Biochemist: What surface does this nanobody cover on the archaeal large ribosomal subunit protein eL20?

Target: MLSIYRVSGKFRMGEFIQKFSIEVIAENEDKAKEYTYSILGSKHKVKRYHIWIQDIQKISPDEAEDPRVAFKYKLLTEGQIVQ

Starting nanobody: QVQLVESGGGSAQPGGSLRLSCAVSGSTGRISAMGWFRQAPGKQRELVARILTARSKINYADSVKGRFTISRDNGWNTVYLQSNSLKPEDSAVYYCNVDARPLGSGIKFEYWGQGTQVTVSS

Computed backbone of the complex, before any changes:
């Protein structure tokens, strides 16, 4: 069962600490954390020990601020595409 | 480096007014929201007012509707809070908040000011 998670926290960006949030689709909170680590590592070249997750919140599609996440979630859960 | 500089805080009598300003400097990327939060001693930080840039939607806390007005300049460099009909329960530290999304990223960056004190005497 997939849910939308809003993951927020901070990470080291050079000599500065940057507060962030991201919305991810995941099966559970542990997977949402893993996806967050992967995305930050890929996009900002930051190691896990320099990422501090401070909050994880399950949100409804209506609460999502990222329209791509809301649209993808609808496709994965509410739209039925039979191949 | 992004800096948020709040001004306009201070003391007021009940029924009075204050205008808060927050100047945003530095490279934020694309701003997605601007707003004001407040925190009274022993309380959690709470939303006061927020503007979403995509649809210019404005949200107010129920406790300030009709009394407070949020606005911004055309360039999204300054956000304002006109605080009218002030009550003692409005006393708090008011924080400016700016959310932005760097180019090519689904990650939202949060920026916070240092806060400005608003005190409404009884």

Structural biologist: Numbering each chain sequentially, it covers the target's strand around Lys19 and Ser21, the helical residues Leu40 to His44, and the loop bearing Glu65, mainly through CDR3. All structures and binding outcomes here are computed, not measured.

Biochemist: Each step mutates the best nanobody so far, the reference. What should Arg50Ser/Gly104Leu/Phe109Ser do to engagement?

Structural biologist: Probably weaken it greatly; no reliable pose emerges. In the reference, CDR2's Arg50 pairs with target Glu65, Gly104 hydrogen-bonds to target Lys43, and Phe109 lies against target Phe11, Met13, Gln18 and His44. Serines supply neither charge nor ring.

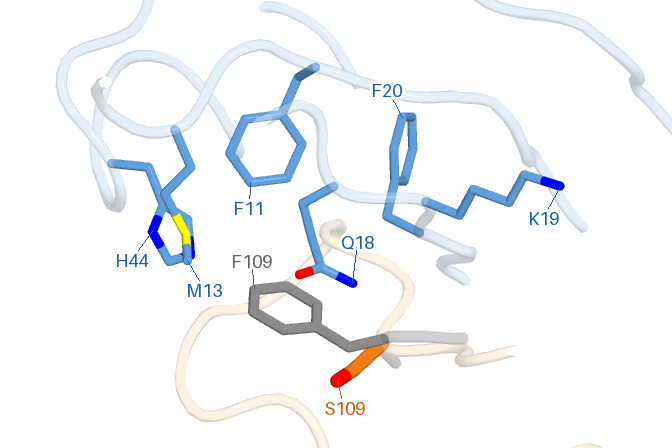
Phe109Ser overlaid on the reference pose near Phe11 and His44, with the old side chain gray, the new orange and target residues blue. The close-ups each come from a single predicted structure, whose polar contacts are dashed; the text counts only contacts that most of the models share.

Biochemist: Does Lys108Tyr enhance affinity?

Structural biologist: No, predicted affinity falls sharply, and the pose becomes uncertain. Lys108 pairs backbones with target Ser21 and forms a salt bridge with Glu65. Lost charge or added bulk could be responsible.

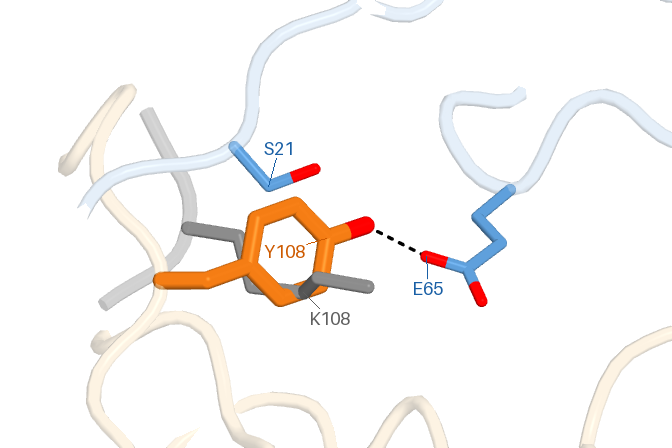
Lys108Tyr beside target Ser21 and Glu65.

Biochemist: Characterise binding for Gly104Ala/Phe109Asn/Tyr111Asn.

Structural biologist: Severely impaired in the prediction, without a trustworthy pose. Small polar side chains replace the ring at 109 and the tyrosine against target Gln18, plausibly costing buried surface.

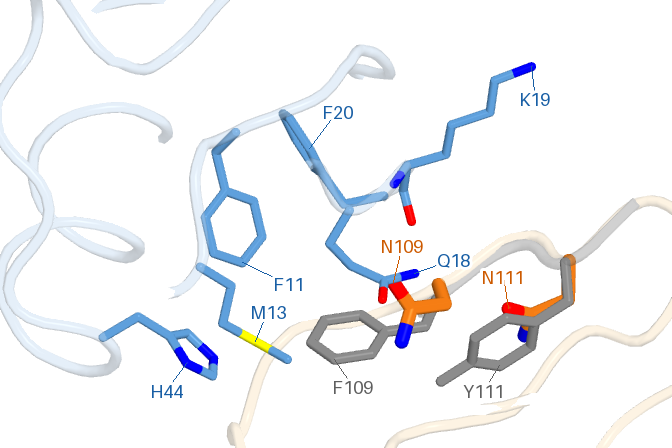
Phe109Asn/Tyr111Asn overlaid on the reference pose near target Phe11, Gln18 and His44.

Biochemist: Predict the consequence of Arg50Leu/Arg101Lys/Lys108Ile.

Structural biologist: Probably much weaker engagement, with no dependable pose. The salt bridges from Arg50 and Lys108 to target Glu65 are no longer possible. CDR3's Arg101 only grazed Glu65 and Asp66.

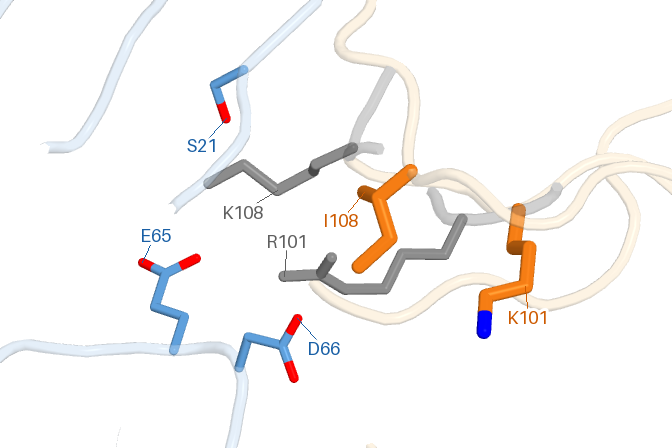
Lys108Ile/Arg101Lys overlaid on the reference pose near target Ser21, Glu65 and Asp66.

Biochemist: Does Gly106Arg/Phe109Gly/Glu110Asp bind more tightly?

Structural biologist: No, expected affinity is greatly diminished and placement is unresolved. Gly106 made only glancing contacts, while Glu110 paired backbones with target Lys19. Glycine at 109 removes the ring and may loosen that pairing.

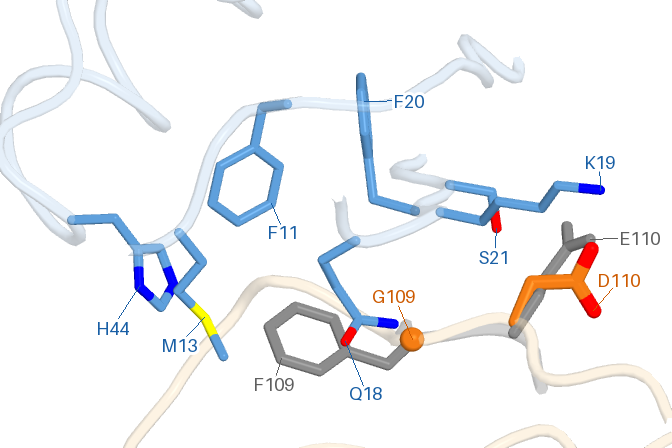
Phe109Gly/Glu110Asp overlaid on the reference pose near target Phe11, Lys19 and His44.

Biochemist: How does Gly106Arg/Ile107Val/Phe109Tyr fare?

Structural biologist: Predicted binding improves, making this the reference. Arg106 rests against target Ile22 and Ile39. Val107 keeps Leu40, where isoleucine also reached Phe20, Ile39 and Lys43. Tyr109 loses Met13 but hydrogen-bonds to His44, suggesting a hydroxyl suits this partly polar site. The binder's Arg101 gains a salt bridge to Asp66, while Gly104 loses its bond to Lys43. No mutation can be credited alone.

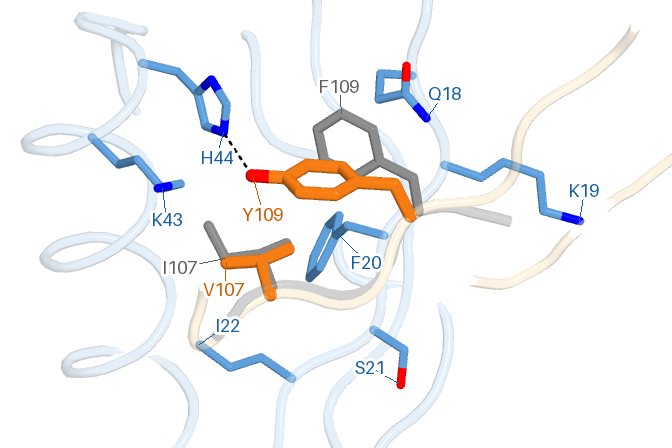
Phe109Tyr/Ile107Val near target Gln18, Ile22 and His44.

Biochemist: What should Arg101Asn/Lys108Leu do to engagement?

Structural biologist: Probably weaken it drastically, leaving no credible pose. Neutral side chains cannot keep the salt bridges from Arg101 to target Asp66 and Lys108 to target Glu65.

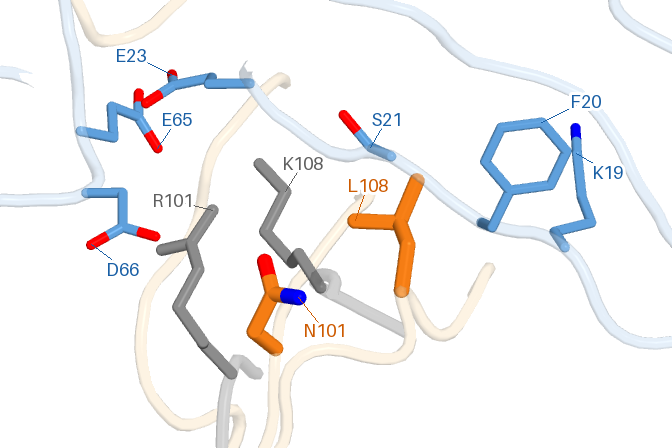
Lys108Leu/Arg101Asn near target Ser21, Glu65 and Asp66.

Biochemist: Is affinity enhanced by Arg30Gly/Val107Ser/Tyr109Leu?

Structural biologist: No, computed affinity plunges and the pose is doubtful. CDR1's Arg30 lay against target Pro67, and Val107 against Leu40. Glycine and serine offer less nonpolar surface, and leucine cannot hydrogen-bond to His44.

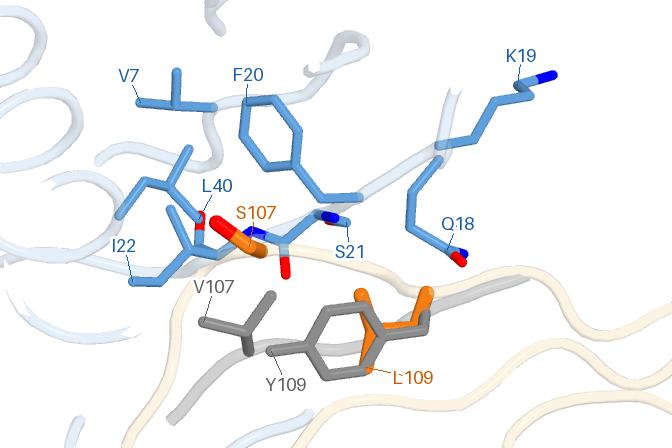
Tyr109Leu/Val107Ser overlaid on the reference pose near target Gln18, Phe20 and Leu40.

Biochemist: Characterise binding for Arg106Phe/Tyr109Ser/Glu110Gln.

Structural biologist: Heavily impaired in the model, with no settled pose. Arg106 contacted target Ile22 and Ile39, and Glu110 hydrogen-bonded to Gln18 and Lys19. Phenylalanine might suit those isoleucines, but losing the ring at 109 could mask that.

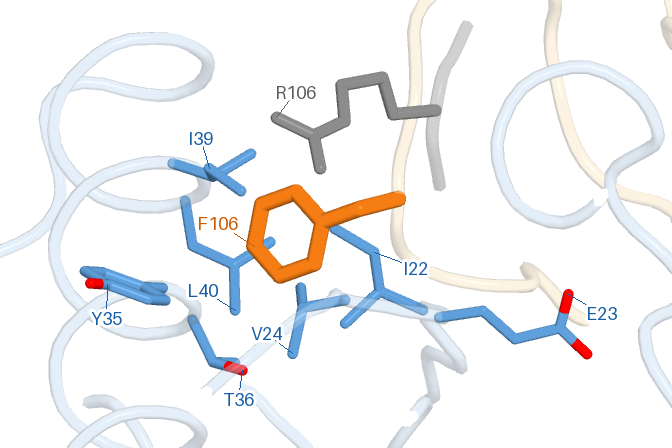
Arg106Phe overlaid on the reference pose near target Ile22, Ile39 and Leu40.

Biochemist: Predict the consequence of Ser105Gln/Tyr109Trp/Glu110His.

Structural biologist: Probably far weaker engagement, and no convincing pose. Ser105 only brushed target Lys43. Tryptophan may be too large for the site beside His44, or histidine unsuitable next to Lys19.

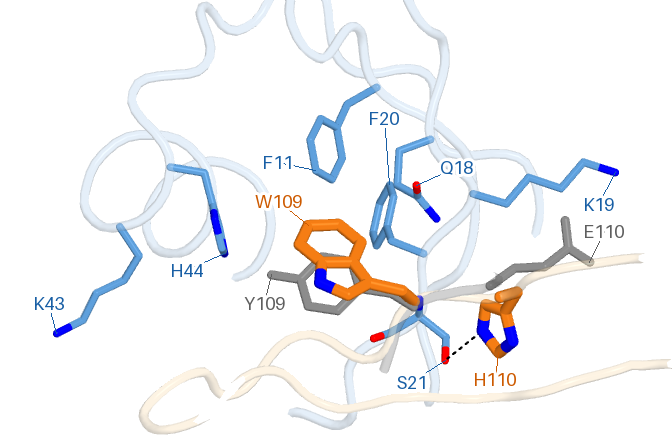
Tyr109Trp/Glu110His near target Phe11, Lys19 and His44.

Biochemist: Does Ser32Ala/Asp99Leu/Lys108Ala enhance affinity?

Structural biologist: Yes, predicted affinity rises, and it becomes the reference. CDR1's Ala32 and CDR3's Leu99 lie against target Glu65, which serine grazed and aspartate did not steadily contact. Removing an acid near Glu65 may help. Ala108 keeps the backbone pairing with Ser21, so lysine's salt bridge is dispensable here; the bulk of tyrosine, isoleucine and leucine may have hurt earlier. The binder's Leu52 and Ala54 also gain contacts, with Glu65 and Pro67, while Arg106 loses Ile22.

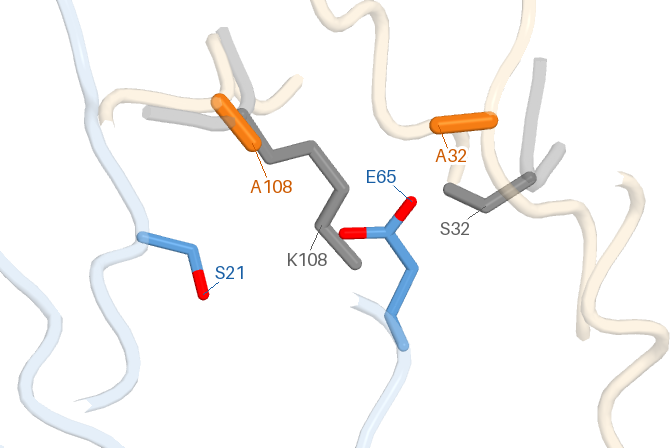
Lys108Ala/Ser32Ala beside target Ser21 and Glu65.

Biochemist: And the binding outcome of Ala54Gly?

Structural biologist: Improved in the prediction, so it is carried forward. This CDR2 residue goes from resting against target Pro67 to hardly reaching it. The contacts don't explain the gain; glycine may allow a more comfortable backbone shape.

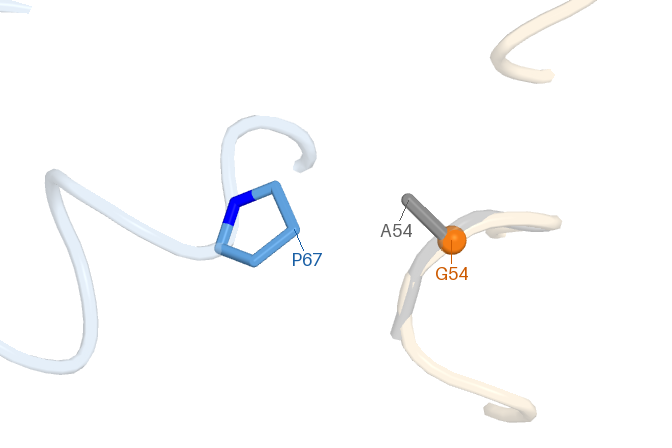
Ala54Gly beside target Pro67.

Biochemist: What should Ala32Ser do to engagement?

Structural biologist: Probably weaken it greatly. Serine only skims target Glu65, and although the binder's Arg30 gains contact there, Leu52 loses it and Arg55 loses its hydrogen bond to target Pro61. This isolated reversal supports alanine, whose methyl seems to help seat Glu65.

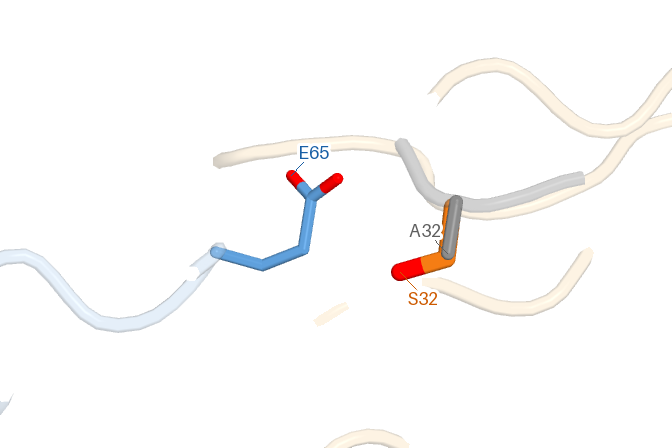
Ala32Ser beside target Glu65, with the old binder overlaid on the new pose.

Biochemist: Does Gly54Glu/Asn59Asp/Arg101Thr bind more tightly?

Structural biologist: No, expected affinity drops steeply, with no reliable placement. Arg101 bridged target Glu65 and Asp66, while Asn59 lay near Asp62 and Glu63. Removing a cation and adding acids probably brings repulsion.

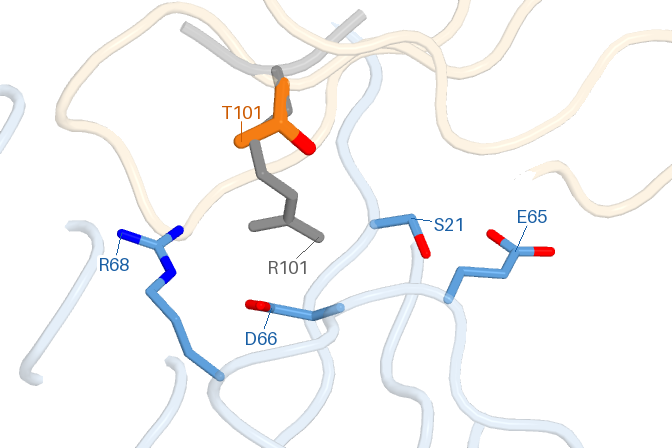
Arg101Thr near target Glu65, Asp66 and Arg68.

Biochemist: Characterise binding for Gly54Ile.

Structural biologist: Strongly impaired in the model. Isoleucine makes fuller contact with target Pro67, but the binder's Arg55 loses Pro61 and Pro67, and Lys57 loses its salt bridge to Asp62. Bulk here apparently displaces its neighbours, consistent with glycine outperforming alanine.

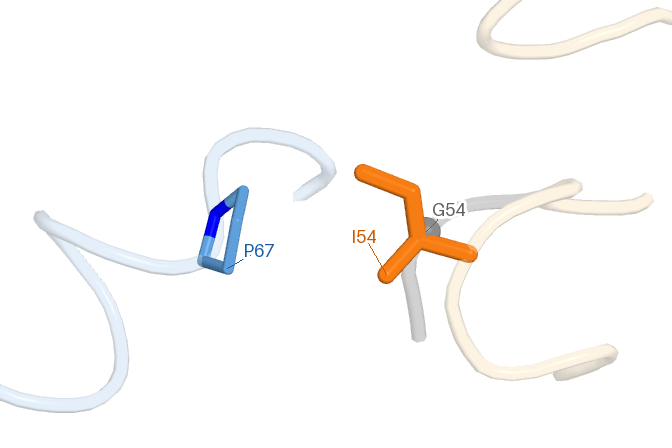
Gly54Ile beside target Pro67.

Biochemist: Predict the consequence of Thr53Val/Lys57Ile.

Structural biologist: Probably stronger engagement, giving a new reference. Neither residue at 53 steadily contacts the target, and Ile57 merely brushes Asp62, giving up the salt bridge. The binder's Leu52 gains target Glu63 and Leu99 gains Ser21, so the benefit may be indirect.

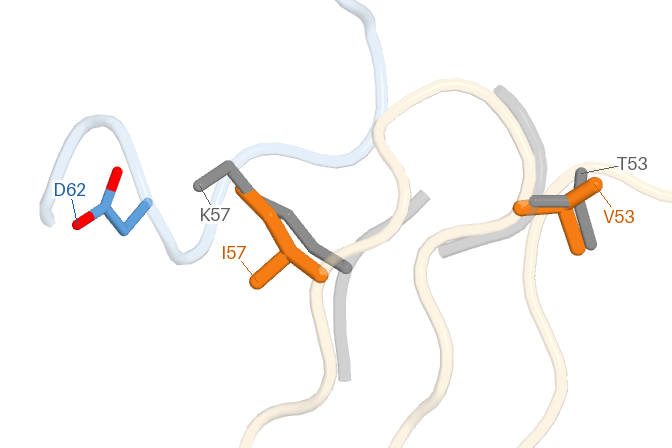
Lys57Ile/Thr53Val near target Asp62.

Biochemist: Is affinity enhanced by Ser105Gly/Tyr109Lys?

Structural biologist: No, computed affinity is much lower and the pose indeterminate. Ser105 made a backbone hydrogen bond to target Arg68, which glycine might loosen. Lysine lacks the ring that Tyr109 set against Phe11, Gln18 and His44.

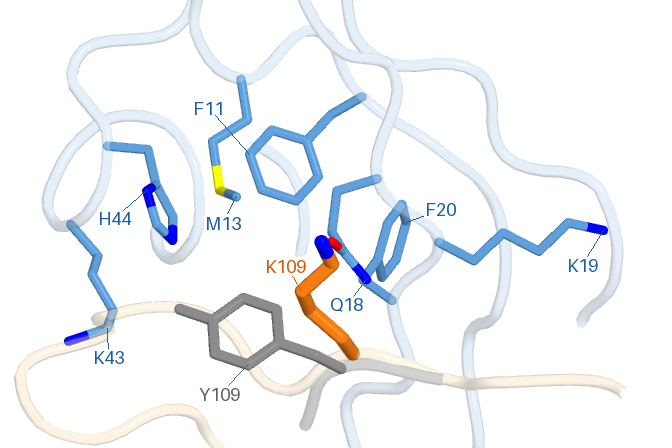
Tyr109Lys overlaid on the reference pose near target Phe11, Gln18 and His44.

Biochemist: How does Ala33Gly/Leu52His/Tyr111Trp fare?

Structural biologist: Predicted binding is badly impaired. The pose shifts, none of the new residues holds a steady contact, and the binder's Arg55 loses its bonds to target Pro61 and Ala64. Leu52 lay against Glu63 and Glu65, whereas Ala33 and Tyr111 were marginal, making histidine the likeliest suspect.

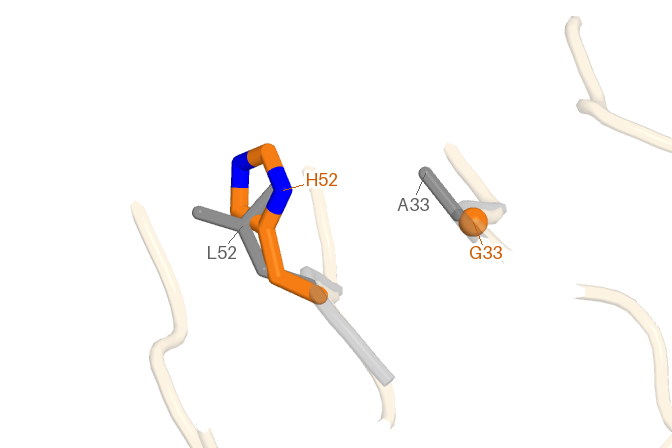
Leu52His/Ala33Gly, with the old binder overlaid on the new pose.

Biochemist: Which design is best overall?

Structural biologist: The one carrying Ser32Ala/Thr53Val/Ala54Gly/Lys57Ile/Asp99Leu/Gly106Arg/Ile107Val/Lys108Ala/Phe109Tyr. It is predicted to bind far better than the start, with a confidently modelled interface.

Its sequence: QVQLVESGGGSAQPGGSLRLSCAVSGSTGRIAAMGWFRQAPGKQRELVARILVGRSIINYADSVKGRFTISRDNGWNTVYLQSNSLKPEDSAVYYCNVLARPLGSRVAYEYWGQGTQVTVSS

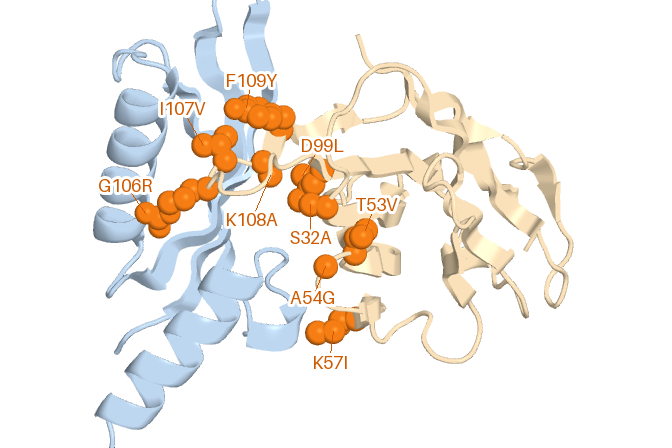
The final complex, with the target pale blue, the binder pale orange and mutated side chains as orange spheres.

Biochemist: So what does this target want?

Structural biologist: The predictions favor a CDR3 whose backbone at 108 and 110 pairs with target Ser21 and Lys19, with little bulk at 108. Beside these, they favor Val107 against target Leu40, Arg106 against Ile39, and Tyr109 against Phe11 and His44. Every variant with neither tyrosine nor phenylalanine at 109 fares far worse, though each carries other mutations.

Along the target's acidic stretch, they favor nonpolar Ala32 and Leu52 against Glu65, Leu99 nearby, Arg101 bridging Glu65 and Asp66, and glycine at 54, apparently leaving Arg55 free to bond to the backbone of Pro61 and Ala64. Not every salt bridge needs keeping. The changes to avoid are serine at 32, bulk at 54 or 108 and, less certainly, extra acids facing this stretch.